The site on bacterial ureidoglycolate hydrolase considered here posed a mixed chemical problem. Nonpolar valine, proline, leucine and phenylalanine side chains lay among acidic loops and a few basic residues, so a binder had to cover greasy surface without stranding charges away from water.

Target sequence: MPQKIDYLNPALPAGLRRVSMPVVDATPATLDGFGRLVTDPSECPIEIVQWPAAGSRPIDPGTGDEAGTTEGTFVSEWRGDILYGRNEAVGGHYVLAYATEPEAARDDNVRKPERMLLWHANYHPDGGQLFFPLDHRPFYVPLALPGDDIAPEKFVCFRFDGKQGLYIHPNIWHEGVFTLEGTQRFFDKQGAVHARVSVDFAREFGCLLEAPIDL

Starting minibinder, 94 residues: MALFRVIARPRQPGDRLTYDSALQRLFRSMAREALGEDDAFSMAFRSDQILVMLIFDEEQLDAVADFVDELVDELEDEDDLDVEVFLIPIRERR

The predicted pose of the binder on its target:
Amino acid sequence: MPQKIDYLNPALPAGLRRVSMPVVDATPATLDGFGRLVTDPSECPIEIVQWPAAGSRPIDPGTGDEAGTTEGTFVSEWRGDILYGRNEAVGGHYVLAYATEPEAARDDNVRKPERMLLWHANYHPDGGQLFFPLDHRPFYVPLALPGDDIAPEKFVCFRFDGKQGLYIHPNIWHEGVFTLEGTQRFFDKQGAVHARVSVDFAREFGCLLEAPIDL
Amino acid sequence: MALFRVIARPRQPGDRLTYDSALQRLFRSMAREALGEDDAFSMAFRSDQILVMLIFDEEQLDAVADFVDELVDELEDEDDLDVEVFLIPIRERR
């Protein structure tokens, strides 16, 4: 029976090892090749790649197929030990990170998260994506350069001060935007139905990616 | 952790880069030999530039420096590439 991934309750084994991501400031120099800083979201065209080249990793089922762009609000929200992402542009809702081991994580407690543990990432071969913060608070975006030979050690966690947004180029590995506390909203613009290629760090590598939260 | 990025761009603006698989394997092999594993580096071979990201423990700095010197030499010596190479150290937040 084909397995559906429950992105709100990922099936993660206990005792996963942690791979630390270096955290760096997002600047024009550090982002070069990954994307760029955006001051005016209304003047940020979205790259669209028709007929993208096939890679060795499969396209996620039920993604791709439509042209054009879509936009909406992306909501990044800590509830206790769990950081949730909700993407209104495409109707996605999923766990972005855990503040503690997933097997112990709760969303009904009170916690000030001190780290984030990531289990999943993806890239879009057919289009780029804009995230622009609506409230100017700092946030993280883990990113990796293109390649289906992806590994946890290749990710860099970029820290944004909240004054500018991020445009992500096609084929760059990412998994949304990660608020460092509370709830943060972003203007999100992307291809209307993007093809998605995924990596599951827990299943494929036995690990979670870790970044310390630095307000 | 320390981070270092190498960017090679066409010397003539607007030119496109082309690669065969042997060249890509050579550069990856050089990095693997210097860093010990495939997972410690990323290389993207694009038509507009070559991007290399190195993420390493600071005890590997000498090996990484030697690799970067060798990579720059090979990029500058390669007959099929006419590139300018940029070296960008990236500081991790404390």

All structures and binding outcomes described here were predicted by computation, and none came from an assay. Each design applied mutations to the running best binder, initially the starting sequence.

## Design 1: position 3

The first mutation put arginine in place of Leu3, which lay on the binder's first strand against the target's Pro22, Val24 and Val156. It was predicted to impair binding and was not kept. Arginine reached only the proline, suggesting that its charged side chain covered this nonpolar patch poorly.

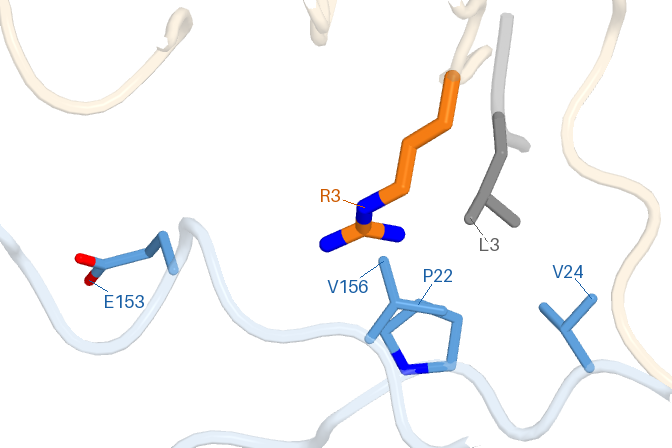
Arginine (orange) in place of Leu3 (gray), with the target's Pro22, Val24 and Val156 in blue. Throughout, dashed lines are the polar contacts of just the one model drawn; the text follows the consensus of the predictions, so the two can differ.

## Design 2: positions 55 and 91

Valine went in place of Ile55, a third-strand residue resting on the target's Pro22 and Lys154, and asparagine in place of Arg91, a tail residue grazing target Val24. The pair was predicted to be severely damaging. No reliable binding arrangement emerged, and neither mutation could be blamed individually.

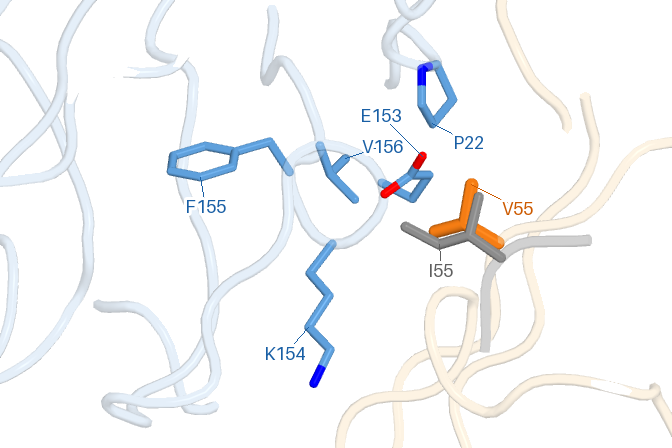
Valine in place of Ile55, near the target's Pro22, Lys154 and Val156.

## Design 3: position 28

Arg28, on the binder's first helix, formed a salt bridge with target Asp149. Methionine in its place was predicted to destabilize the complex greatly. The binder's placement became uncertain, perhaps because a neutral side chain could not supply the charge pair that had anchored the helix.

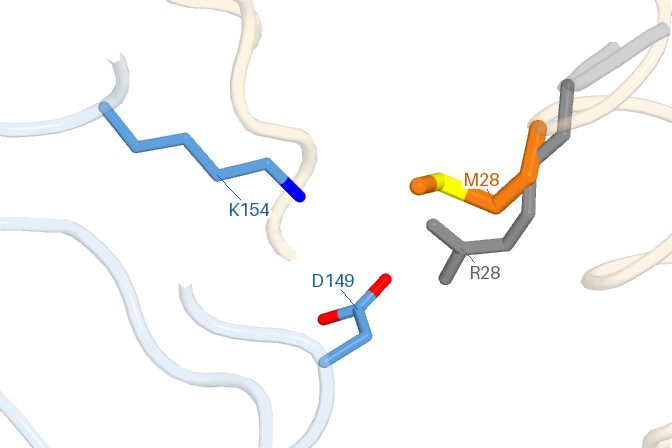
Methionine in place of Arg28, with the target's Asp149 and Lys154.

## Design 4: position 5

Methionine went in place of Arg5, which reached from the first strand to hydrogen-bond with the target backbone at Ala29, Thr30 and Asp32. Binding was predicted to improve greatly, and this became the running best.

Met5 settled against target Phe34. Elsewhere, binder Arg46 met target His169, binder Gln49 hydrogen-bonded to target Asp32, and binder Met53 reached target Val156, although binder Leu3 left the target's Pro22 and Val24. A flexible nonpolar side chain probably suited the aromatic ring better than arginine, whose hydrogen bonds may not have repaid the cost of shedding water.

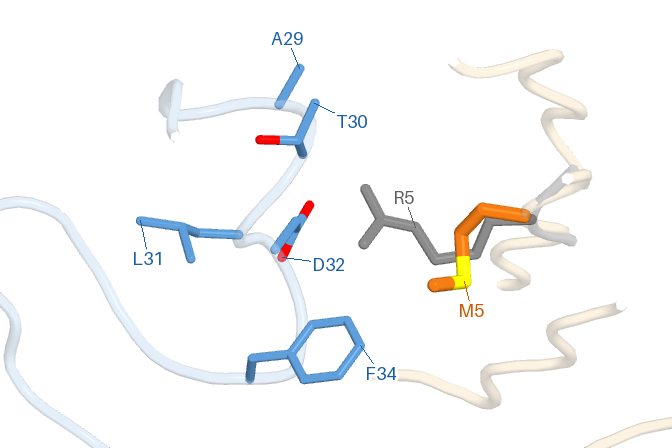
Methionine in place of Arg5, beside the target's Thr30, Asp32 and Phe34.

## Design 5: position 41

On the binder's second strand, Phe41 hydrogen-bonded through its backbone to target Lys154. Leucine in place of Phe41 was predicted to impair binding sharply. The backbone bond survived, but binder Met5 slid from target Phe34 to Thr30. The lost ring may have supported the binder's own fold, holding other interface residues in position.

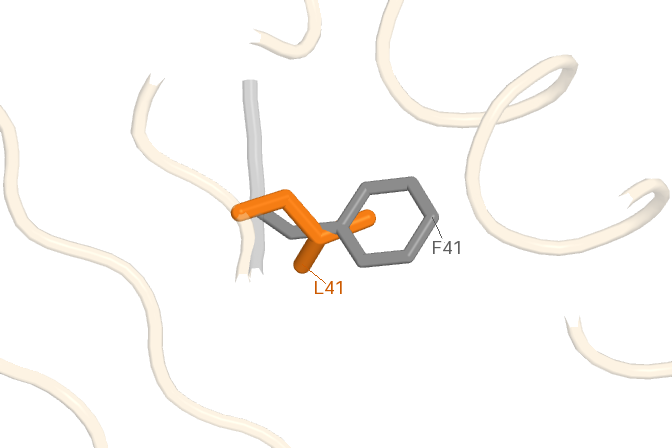
Leucine in place of Phe41, with no target residue near enough to show.

## Design 6: position 90

This design carried valine in place of Ile90, a tail residue touching target Pro22. The mutation was predicted to be tolerated, with no clear gain, and was not carried forward. Valine still touched the proline, so isoleucine's extra carbon appeared dispensable.

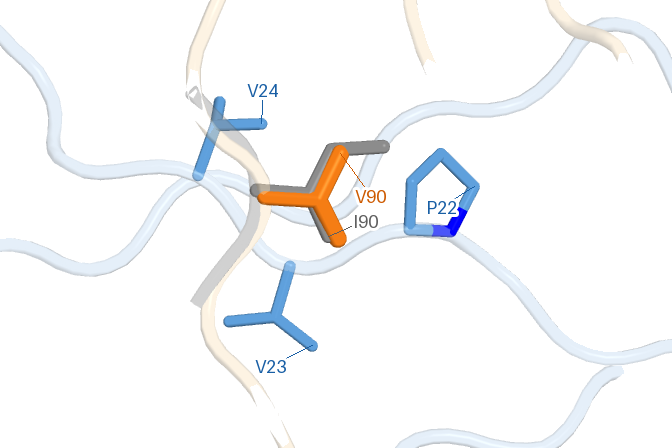
Valine in place of Ile90, alongside the target's Pro22, Val23 and Val24.

## Design 7: positions 7 and 46

Histidines went in place of Ile7, a first-strand neighbor of target Asp32, and Arg46, a second-strand residue lying against the target's Gly33 and His169. Together they were predicted to destabilize the complex markedly.

His7 stayed on the aspartate, while His46 hydrogen-bonded to the glycine's backbone and traded target His169 for Pro146. The binder's Phe41 and Ile55 both lost hold of target Lys154, which may have outweighed the new bond, though the two mutations' effects could not be separated.

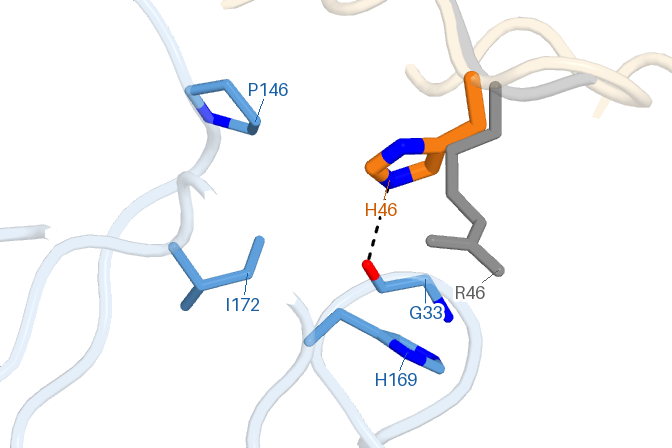
Histidine in place of Arg46, among the target's Gly33, Pro146 and His169.

## Design 8: position 9

The binder's first strand also carried Arg9, salt-bridged to target Asp32. Histidine in place of Arg9 was predicted to be damaging. Shorter and mostly uncharged, it only brushed the aspartate, making the lost salt bridge the likely cause.

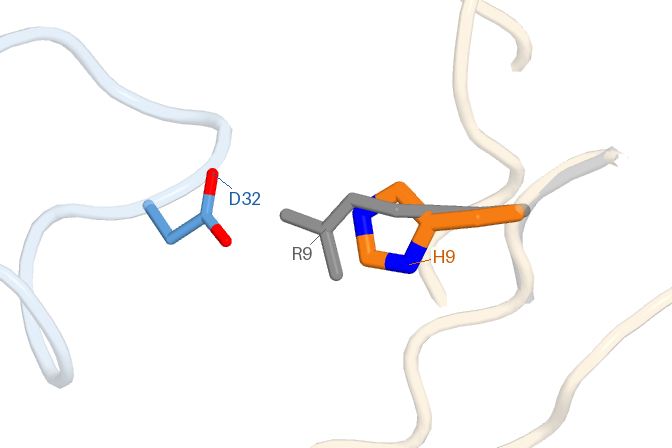
Histidine in place of Arg9, with the target's Asp32.

## Design 9: positions 28 and 46

Lysine went in place of Arg28, the partner of target Asp149, and tyrosine in place of Arg46, which contacted the target's Gly33 and His169. The combination was predicted to impair binding severely, and no dependable model of the complex resulted. Lysine's shorter reach or tyrosine's bulk could have been responsible.

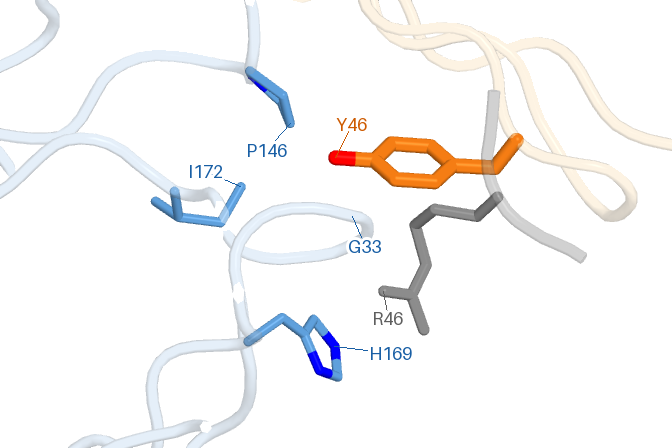
Tyrosine in place of Arg46, overlaid on the earlier design's pose near the target's Gly33, Pro146 and His169.

## Design 10: position 44

Tyrosine was tried in place of Ala44, whose methyl group on the second strand met target Pro146. It was predicted to be highly damaging. The binder could not be placed with confidence, plausibly because a large ring did not fit where the proteins approached closely.

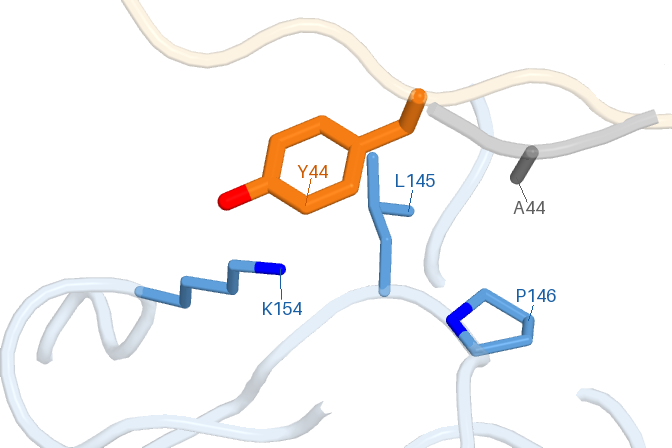
Tyrosine in place of Ala44, with the target's Leu145, Pro146 and Lys154.

## Design 11: positions 3 and 91

Proline went in place of Leu3, then touching target Val156, and lysine in place of Arg91. In the running best, Arg91 shared a backbone hydrogen bond with target Val23, formed a salt bridge with target Asp25 and lay against target Arg159. These mutations were predicted to destabilize the complex substantially.

The binder sat differently, with Pro3 making no consistent contact and Lys91 pairing with target Asp32. Proline lacks a backbone amide hydrogen and may have disrupted the strand, but lysine could also have contributed.

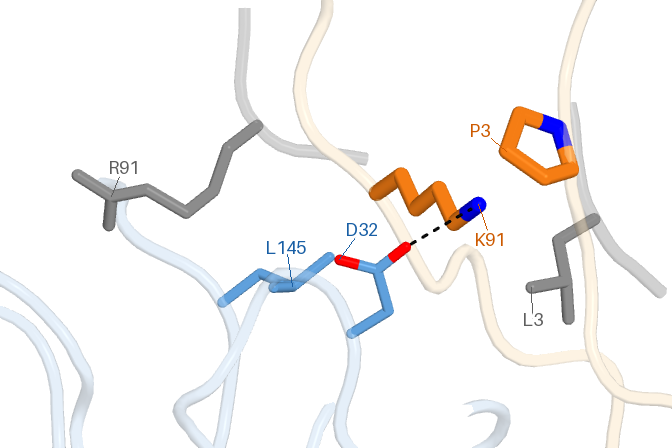
Lysine in place of Arg91 and proline in place of Leu3, with the old binder overlaid on the new pose and the target's Asp32 and Leu145 shown.

## Design 12: position 55

Here methionine stood in place of Ile55, which contacted the target's Pro22 and Lys154. This was predicted to impair binding greatly, leaving the binding geometry unresolved. The position may have needed both isoleucine's size and its strand-favoring branched shape.

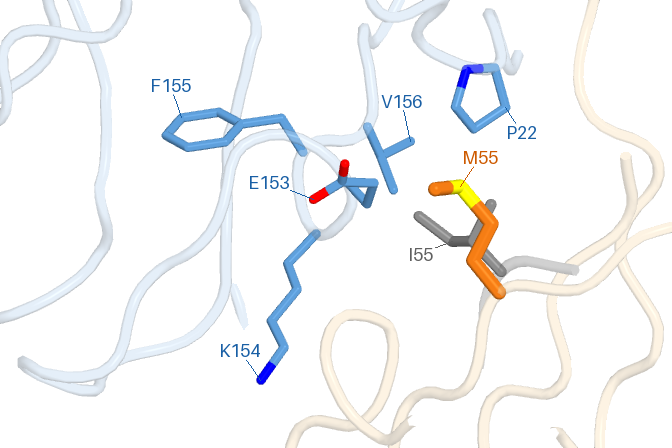
Methionine in place of Ile55, overlaid on the earlier design's pose beside the target's Pro22, Lys154 and Val156.

## Design 13: position 49

From the binder's third strand, Gln49 hydrogen-bonded to target Asp32. Histidine in place of Gln49 was predicted to be very damaging. It kept that hydrogen bond, so local contacts did not explain the result, although binder Met5 again moved from target Phe34 to Thr30.

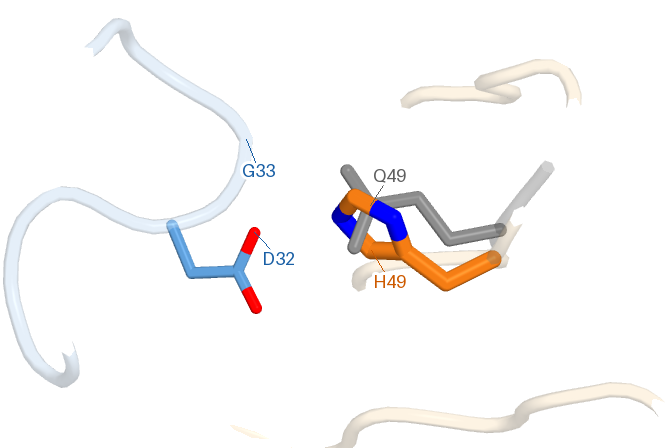
Histidine in place of Gln49, next to the target's Asp32 and Gly33.

## Design 14: position 7

Valine in place of Ile7 shortened the side chain resting on target Asp32. Predicted binding was essentially unchanged, and isoleucine stayed. Valine scarcely reached the aspartate, suggesting that this contact contributed little.

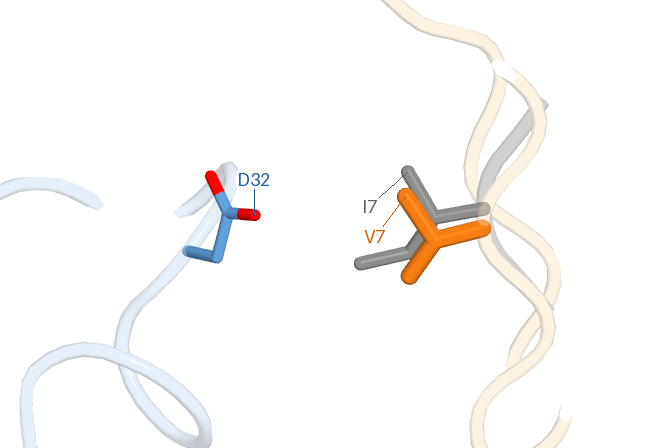
Valine in place of Ile7, with the target's Asp32.

## Design 15: positions 3 and 24

Isoleucine went in place of Leu3, which touched target Val156, and lysine in place of Gln24, a first-helix residue with no regular target partner. The pair was predicted to be advantageous and became the running best.

Ile3 covered both Pro22 and Val156 of the target, while Lys24 added a second salt bridge to target Asp149. The backbone of binder Asp38 also gained a hydrogen bond to target Lys154. Fuller nonpolar coverage, the added charge pair or both could have helped, since neither mutation was tested alone.

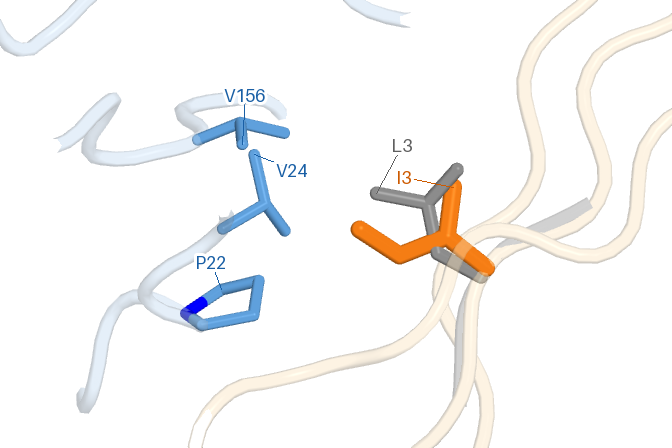
Isoleucine in place of Leu3, near the target's Pro22, Val24 and Val156.

## Design 16: position 40

Ala40, in a binder loop, leaned on target Glu153. Glycine in its place was predicted to be tolerated but was not adopted. The glutamate contact nearly vanished, implying that alanine's methyl group had added little.

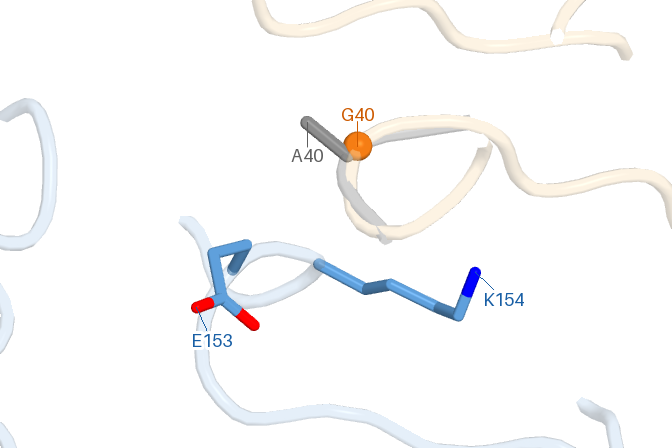
Glycine in place of Ala40, beside the target's Glu153 and Lys154.

## Design 17: position 41

Glutamate went in place of Phe41, whose backbone bonded to target Lys154. The mutation was predicted to destabilize the complex strongly. That bond persisted, but the binder's Lys24, Asp38 and Asp39 lost contacts with the target's Asp149, Lys154 and Glu153, respectively. As with leucine, the effects appeared elsewhere, consistent with a structural role for phenylalanine.

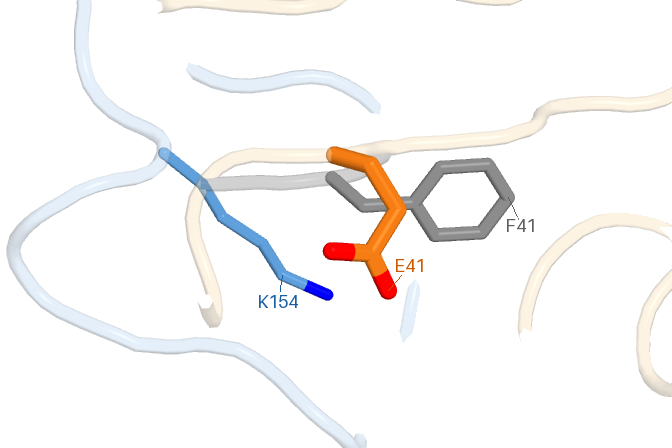
Glutamate in place of Phe41, with the target's Lys154.

The best design overall was design 15, combining methionine in place of Arg5, isoleucine in place of Leu3 and lysine in place of Gln24. Together these were predicted to improve binding greatly over the start, with a confidently modelled interface.

Final sequence: MAIFMVIARPRQPGDRLTYDSALKRLFRSMAREALGEDDAFSMAFRSDQILVMLIFDEEQLDAVADFVDELVDELEDEDDLDVEVFLIPIRERR

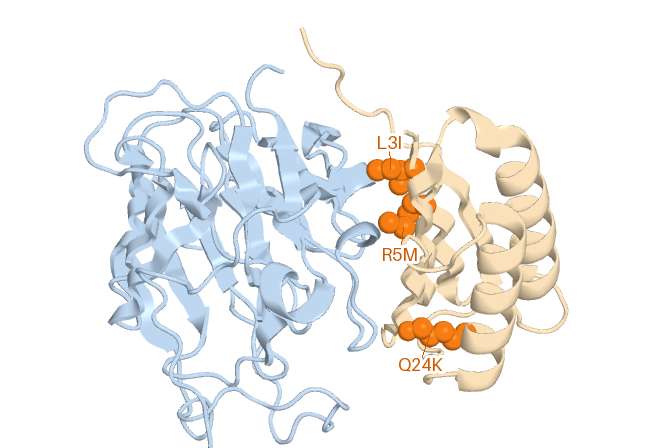
The final complex, with the target pale blue, the binder pale orange and the side chains differing from the start as orange spheres.

The predictions favored a nonpolar strand face, with binder Met5 on target Phe34, binder Ile3 on the target's Pro22 and Val156, and binder Ile55 on its Pro22 and Lys154. Around that face, they favored partners for the target's acids: binder Arg9 and Gln49 for Asp32, and binder Arg28, possibly aided by Lys24, for Asp149. They also preferred a small side chain at binder position 44 and phenylalanine at 41.

Trimming binder positions 7, 40 or 90 by one carbon made little predicted difference. The choices to avoid were arginine at 3 or 5, loss of positive charge at 9 or 28, bulk at 44, and even the mild-looking leucine at 41, histidine at 49 and methionine at 55.